Biochemist: The target is leucine-responsive regulatory protein: MDETDRRLLDLLRVNGRIGWAELGERIGLSASAVRRRVDRLTERGIIRGFTVDVDPDAEQGPGVAAYVELFCRGTVAPGELQRMLSAVPEVVTAGTITGEADALVLLRSRDVRSLEDALERLRMAPNVDHTRSAVVLTWLVSR

The starting minibinder is: GRELARRFLSEEGLRQLEEAERVRYPDIPSYDVLSYLDADGDLIAKIIVLRKDGSTDSYRLRFRFRSQEELRRVLEFVRSIHFDEDGYLRYED

The two are predicted to dock like this:
């Protein structure tokens, strides 16, 4: 991936609906050259897709969110956690952390009952010893 | 002085905690401690224990508090809830 590809990706991050001609004008390429690069980046899996950024409150109303600390038995490969967590649609983000817990997960659901259902599915994972879950009272910063 | 968080439990919440203390879980596959505020503004802490057969036991603790300091004390108590390696419920109050 060269510097031109990086500049192309940066512009696409800002506006995924930018036209190829306009993108080409900004980075010094023809529209056809831009298309070929986008196609190549897509074929190689560097561009995984395009999506929309939707305010979850506008779509579902003010639902509930919770931070979940996952405590696992023994050493757990991050790929195994990724597969498990990717199967739970309520997971917004998740990462392994350096704290006492092995992972920190952000869940969002319609209500507390739906949150409990999602937690039940997480607890069924074979490597999860326990979780601690706390519903967000107030978002202080949300970007 | 430090107030014991048990003083903020509802009567039913205290019975739930006492029941949880009596049960031994020697082979706990997993458990969860979930906390949230209910519609009345009380803190709910649910302790959910998964058994090996896939069934669950659930204990619901309700705390009533009147200040941010009391809530802070209750949250410290809830965070301390765990099962020891012998399968008994433990907490720090």
């Amino acid at each position: 991936m060269d510097e031109t590809d990086r500049r192309l990706l940066d512009l696409l991050r800002v506006n995924g609906r930018i036209g190829w001609a306009e993108l080409g004008e900004r980075i010094g390429l023809s529209a056809s050259a831009v298309r070929r690069r986008v196609d190549r980046l897509t074929e190689r899996g560097i561009i995984r897709g395009f999506t929309v950024d939707v305010d979850p409150d506008a779509e579902q109303g003010p639902g509930v969110a919770a931070y979940v600390e996952l405590f696992c038995r023994g050493t757990v490969a991050p790929g195994e956690l990724q597969r498990m967590l990717s199967a739970v649609p309520e997971v917004v983000t998740a990462g392994t952390i350096t704290g006492e817990a092995d992972a920190l997960v952000l869940l969002r659901s319609r209500d507390v009952r739906s949150l409990e259902d999602a937690l039940e599915r997480l607890r069924m994972a074979p490597n999860v010893d326990h979780t601690r879950s706390a519903v967000v009272l107030t978002w202080l910063v949300s970007r | 002085g430090r107030e014991l968080a048990r003083r903020f439990l509802s009567e039913e919440g205290l019975r739930q905690l006492e029941e949880a203390e009596r049960v031994r879980y020697p082979d706990i596959p997993s458990y969860d401690v979930l906390s949230y505020l209910d519609a009345d503004g009380d803190l709910i802490a649910k302790i959910i224990v998964l058994r090996k057969d896939g069934s669950t036991d659930s204990y619901r603790l309700r705390f009533r508090f009147r200040s941010q300091e009391e809530l802070r004390r209750v949250l410290e108590f809830v965070r301390s809830i765990h099962f020891d390696e012998d399968g008994y419920l433990r907490y720090e109050d």

Structural biologist: Every structure and binding effect here is computed rather than measured.

Biochemist: Does Asp32Gly + Leu34Gly in the binder bring about stronger binding than the starting design's?

Structural biologist: No, predicted binding weakens greatly. On the binder's first strand, Asp32 forms a salt bridge with target Arg123 and hydrogen bonds with Thr131 and Ser133, while Leu34 rests against target Glu116, Leu119 and Ser133. Glycine removes both side chains and probably loosens the strand; no reliable complex emerges.

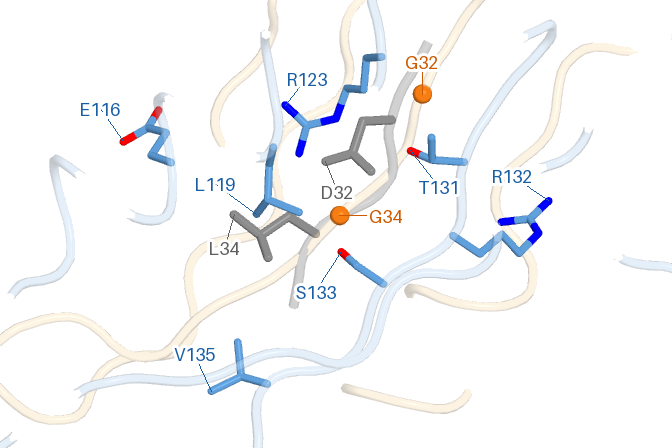
Asp32Gly + Leu34Gly near target Leu119, Arg123 and Ser133, with old side chains gray, new ones orange and target residues blue. Here and below, any dashes link polar atoms that lie close in one sampled model; a bond that most other predictions lack is treated as absent in the text.

Biochemist: Should Ile28Val + Asp32Leu be avoided?

Structural biologist: Yes, predicted binding drops sharply, and the binder's placement becomes uncertain. Its loop residue Ile28 only grazes target Arg73, so I suspect the loss of Asp32's polar contacts, though neither substitution is isolated.

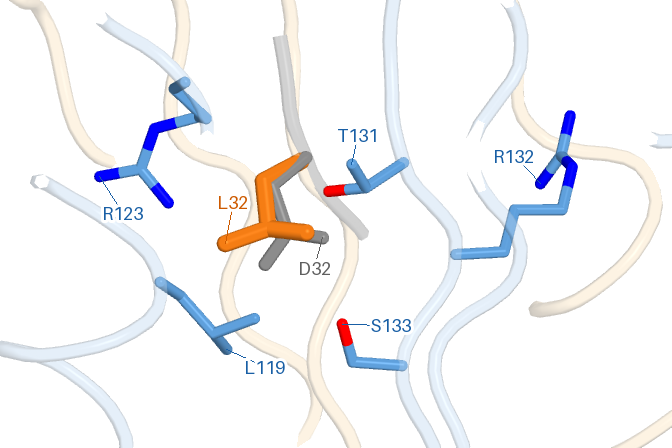
Asp32Leu, overlaid on the reference pose, near target Arg123, Thr131 and Ser133.

Biochemist: Is the Val33Ile + Ile48Val mutant worse at binding than the reference?

Structural biologist: No, it is predicted to be better, and becomes the reference. Ile33 keeps the backbone hydrogen bonds to target Thr131 and Ser133, and Val48, on the second strand, still touches target Arg123. Nearby, binder Leu34 trades target Glu116 for Leu115, and binder Asp32 loses its hydrogen bond to target Thr131. The fit may improve, but neither substitution can take sole credit.

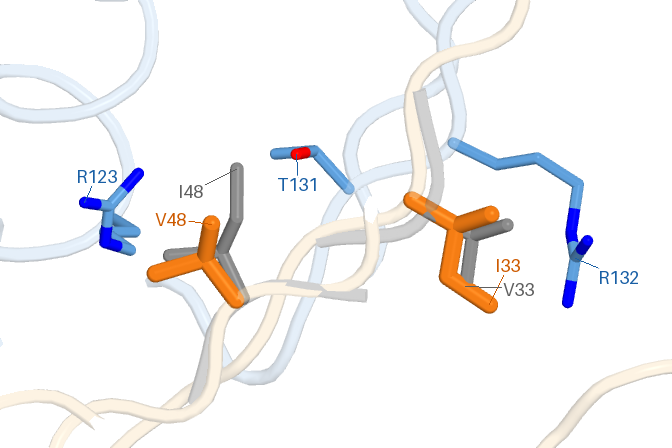
Val33Ile + Ile48Val near target Arg123, Thr131 and Arg132.

Biochemist: Is Asp32Tyr something I'd regret ordering?

Structural biologist: Probably; modelled binding gets much worse, with no dependable pose. Tyrosine cannot replace aspartate's salt bridge to target Arg123, and its ring may be too bulky beside target Thr131.

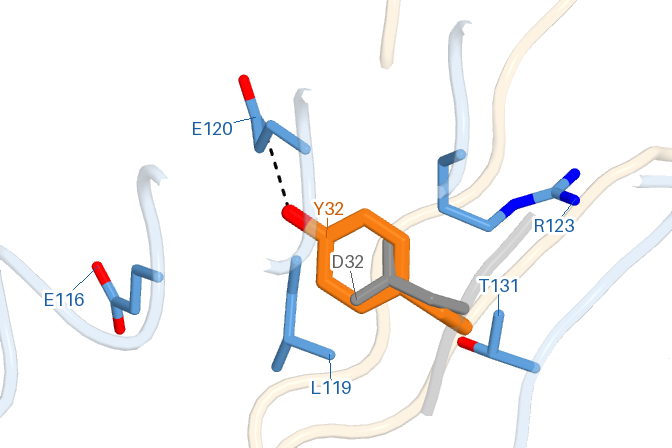
Asp32Tyr near target Leu119, Arg123 and Thr131.

Biochemist: Does Ser30Thr + Tyr31Met weaken the interaction?

Structural biologist: Yes, severely in the prediction, leaving the docking unresolved. Binder Ser30 hydrogen-bonds to target Arg123's backbone, while Tyr31 pairs with the target backbone at Asp129 and Thr131 and leans on His130. Either added branching or the missing ring could disturb this stretch.

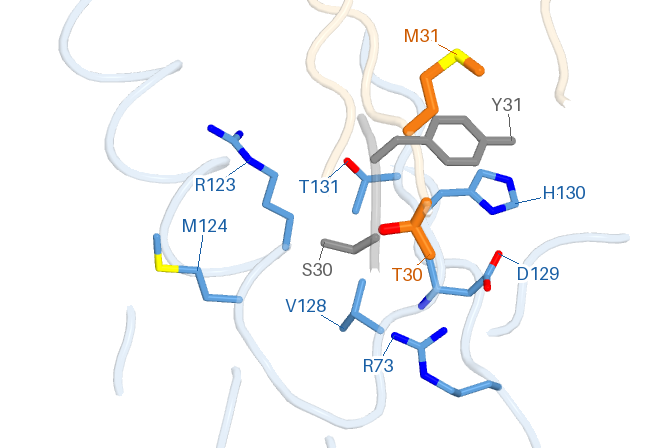
Ser30Thr + Tyr31Met, overlaid on the reference pose, near target Arg123, Asp129 and His130.

Biochemist: I'm curious whether Leu34Asn + Arg79Gly leaves the target bound more firmly.

Structural biologist: No, far less firmly, by a prediction that finds no convincing arrangement. Polar asparagine is a poor match for leucine's neighbours, target Leu115 and Leu119. Glycine may also unsettle the binder's second helix, where Arg79's backbone bonds to target Arg132.

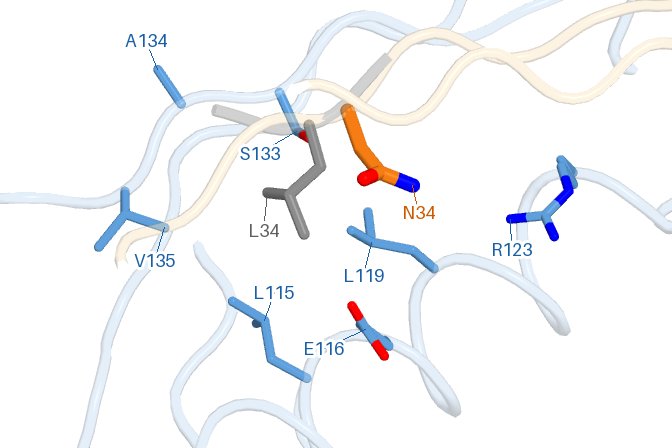
Leu34Asn near target Leu115, Leu119 and Ser133.

Biochemist: Does Leu34Val alone bring about stronger binding?

Structural biologist: No, computed binding weakens greatly, and the pose is unreliable. Valine is hydrophobic but shorter, which suggests that reaching target Leu115 and Leu119 takes leucine's length.

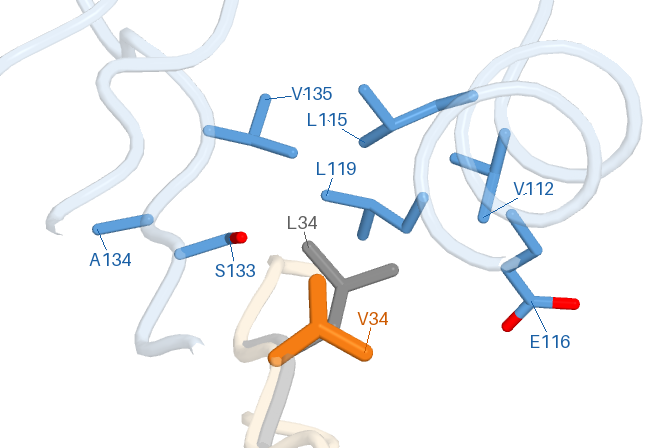
Leu34Val near target Leu115, Leu119 and Val135.

Biochemist: Should Ser30Tyr + Leu34Tyr be avoided?

Structural biologist: Yes, predicted binding drops steeply, without a well-defined complex. Large rings replace the small serine beside target Arg123 and the leucine against target Leu115 and Leu119. Crowding at either site is plausible.

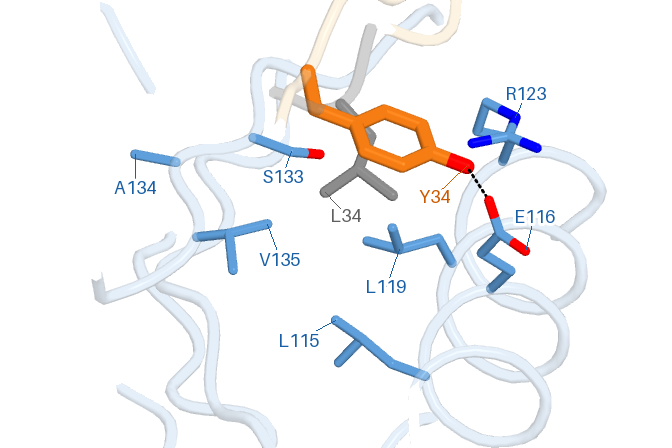
Leu34Tyr near target Leu115, Leu119 and Ser133.

Biochemist: Is Tyr31Gln + Leu50Phe worse at binding than the reference?

Structural biologist: Yes, it is predicted to be far worse, with no trustworthy placement. Glutamine removes the ring next to target His130, while phenylalanine enlarges a second-strand residue that sits against target Arg123 and Met124. Either could be responsible.

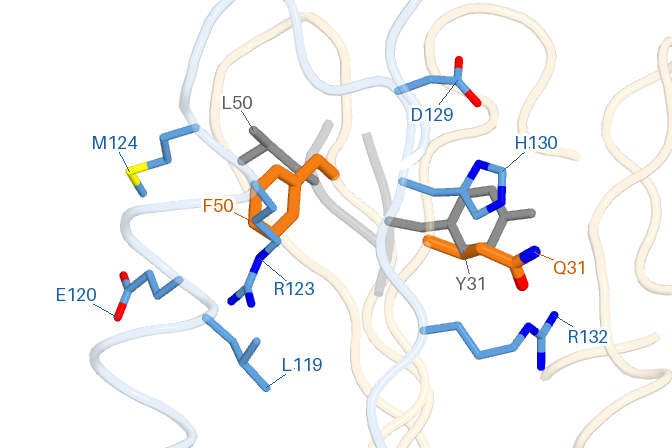
Tyr31Gln + Leu50Phe, overlaid on the reference pose, near target Arg123, Met124 and His130.

Biochemist: Would I regret ordering Asp32Glu + Val48Ser?

Structural biologist: No, it improves predicted binding, and both substitutions carry forward. Aspartate's salt bridge goes, but Glu32 lies against target Leu119, Arg123 and Thr131 and hydrogen-bonds to Thr131 and Ser133. Ser48 only brushes target Arg123, and binder Arg60 gains a salt bridge to target Glu116. Glutamate's extra reach may help, though its effect is not separated from serine's.

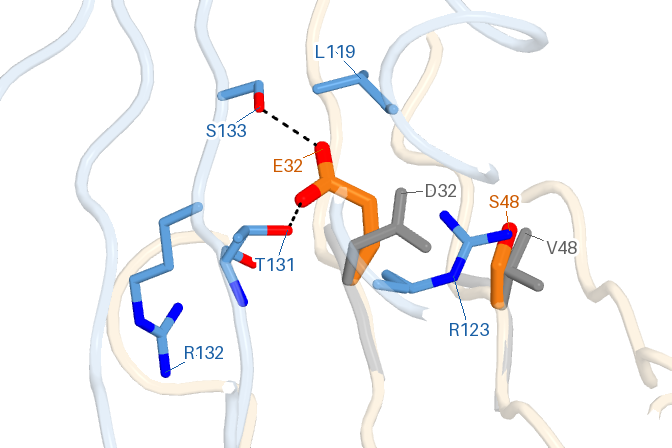
Asp32Glu + Val48Ser near target Leu119, Arg123, Thr131 and Ser133.

Biochemist: Does Pro29Arg weaken the interaction?

Structural biologist: No, the modelled interaction tightens, making this the reference. At the start of the first strand, Arg29 retains proline's backbone hydrogen bond to target Arg73. It also lies against target Met124 and bonds to that residue's backbone, which probably explains the gain.

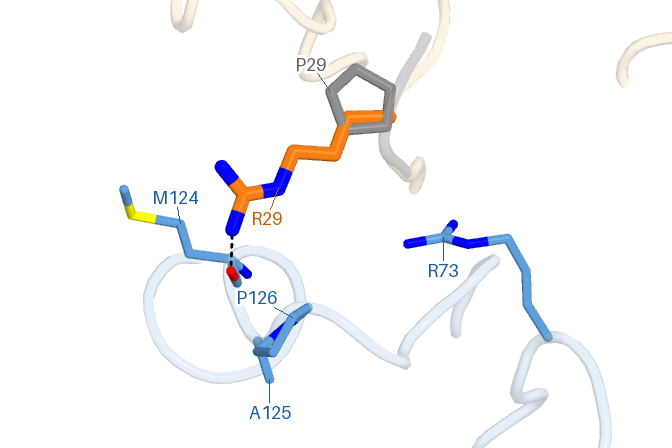
Pro29Arg near target Arg73 and Met124.

Biochemist: I'd appreciate your insight on whether Ser35Pro holds the target more firmly.

Structural biologist: No, much less firmly, as modelled. Ser35 makes backbone hydrogen bonds with target Ser133 and Val135, whereas proline hardly meets them. Lacking an amide hydrogen, it likely interrupts the strand pairing. Binder Leu34 and Tyr36 also lose contact with those target residues.

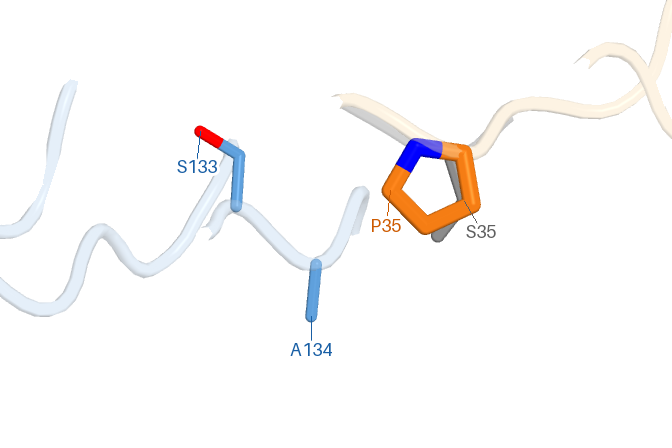
Ser35Pro near target Ser133 and Ala134.

Biochemist: Does Leu37Gln + Arg79Val bring about stronger binding?

Structural biologist: No, predicted binding weakens greatly. Gln37 still touches target Leu137, though a polar group probably suits it less. Val79 keeps the backbone bond to target Arg132 and adds packing there, but binder Ile81 loses its bond to that arginine, and binder Arg60 its salt bridge. Neither substitution can be singled out.

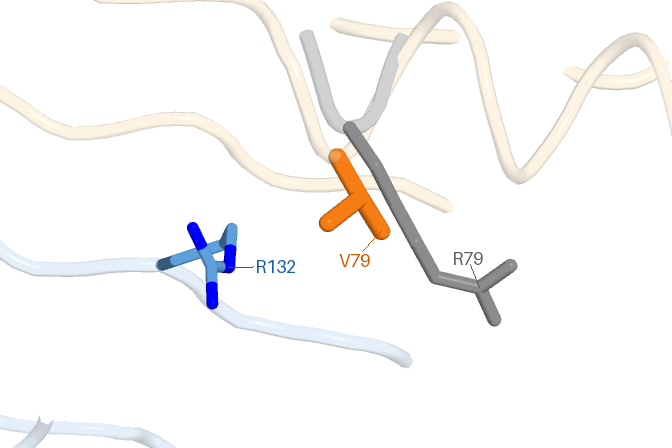
Arg79Val near target Arg132.

Biochemist: Should Arg29Tyr + Tyr36Val be avoided?

Structural biologist: Yes, computed binding drops heavily. Tyr29 stays against target Met124, but its hydrogen bond moves to the backbone of target Ala125. Binder Tyr36 spans target Val112 and Val135, while valine reaches only Val135. Either change might contribute.

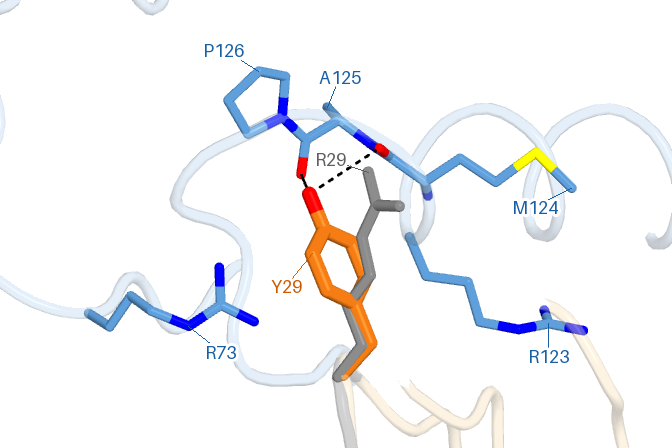
Arg29Tyr near target Arg73, Met124 and Ala125.

Biochemist: Is Tyr36Val alone worse than the reference?

Structural biologist: Yes, its predicted binding is far worse, even with Arg29 retained. Contact with target Val112 again disappears, suggesting that this hydrophobic patch needs a large side chain.

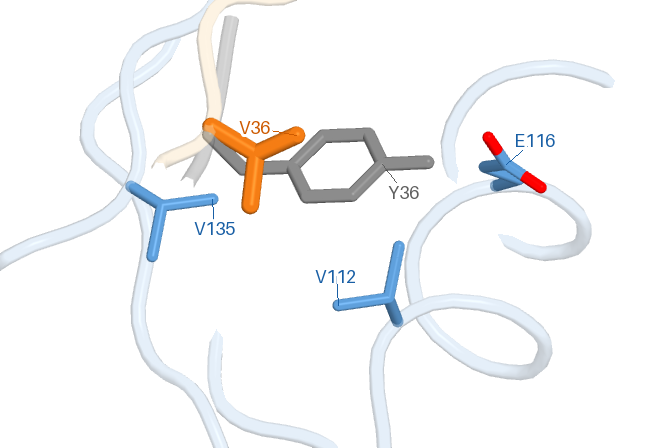
Tyr36Val near target Val112 and Val135.

Biochemist: Is Arg60Lys something I'd regret ordering?

Structural biologist: Not really; expected binding is about unchanged, and the reference keeps arginine. On the third strand, Arg60 forms a salt bridge with target Glu116, whereas lysine makes no lasting contact. That bridge seems dispensable, perhaps because binder Lys46 also pairs with this glutamate.

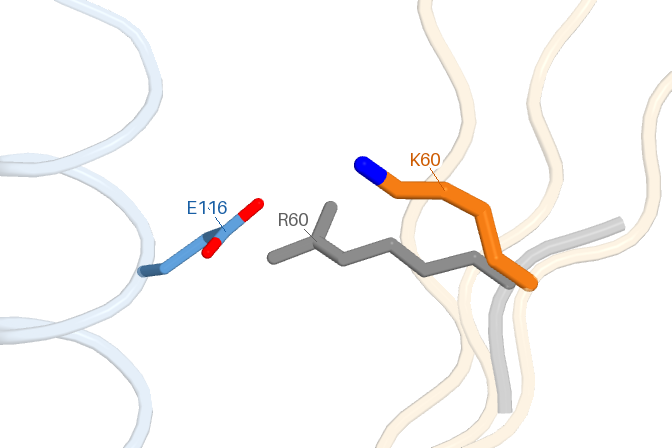
Arg60Lys near target Glu116.

Biochemist: Does Tyr31Leu + Tyr36Phe weaken the interaction?

Structural biologist: Yes, the predicted loss is large, and no credible pose remains. Leucine removes the ring beside target His130, while phenylalanine preserves a ring for target Val112 and Val135. I suspect position 31, but the missing hydroxyl at 36 could matter too.

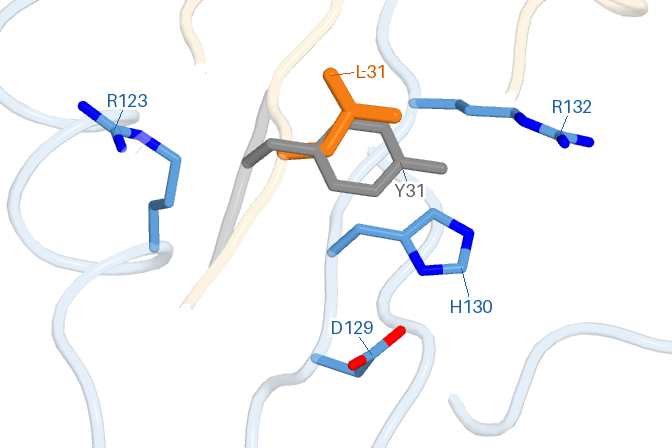
Tyr31Leu near target Asp129 and His130.

Biochemist: I'm curious whether Ser35Ala leaves the target bound more firmly.

Structural biologist: No, about as firmly in the prediction, so the reference stands. Alanine keeps the backbone hydrogen bonds to target Ser133 and Val135. Taken with the proline mutant, this suggests the backbone matters here more than the hydroxyl.

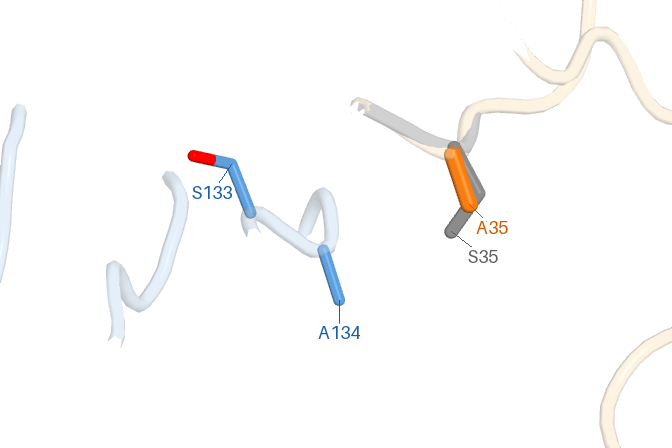
Ser35Ala near target Ser133 and Ala134.

Biochemist: Which design comes out best overall?

Structural biologist: The one carrying Pro29Arg + Asp32Glu + Val33Ile + Ile48Ser, which is predicted to bind far better than the start: GRELARRFLSEEGLRQLEEAERVRYPDIRSYEILSYLDADGDLIAKISVLRKDGSTDSYRLRFRFRSQEELRRVLEFVRSIHFDEDGYLRYED

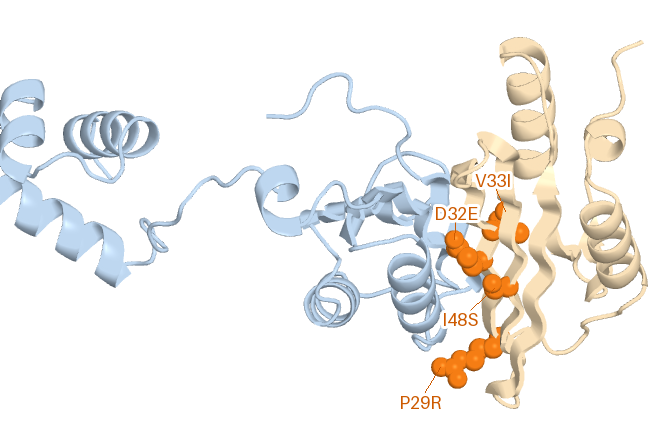
The final complex, with the target pale blue, the binder pale orange and side chains that differ from the start as orange spheres.

Biochemist: What does this target want from a binder?

Structural biologist: The predictions favor a strand that pairs with the target from Asp129 to Val135 through the backbone of binder positions 31, 33 and 35. Along it, they favor arginine at 29 for target Met124, glutamate at 32 for target Thr131 and Ser133, leucine at 34 for target Leu119, and a large ring at 36 across target Val112 and Val135. Serine or alanine serves at 35. Binder Tyr31 and Leu37 look worth keeping, though that evidence comes only from double mutants.

They disfavor proline at 35, valine at 34 or 36, and tyrosine at 32, where every mutant without an acidic side chain fares poorly.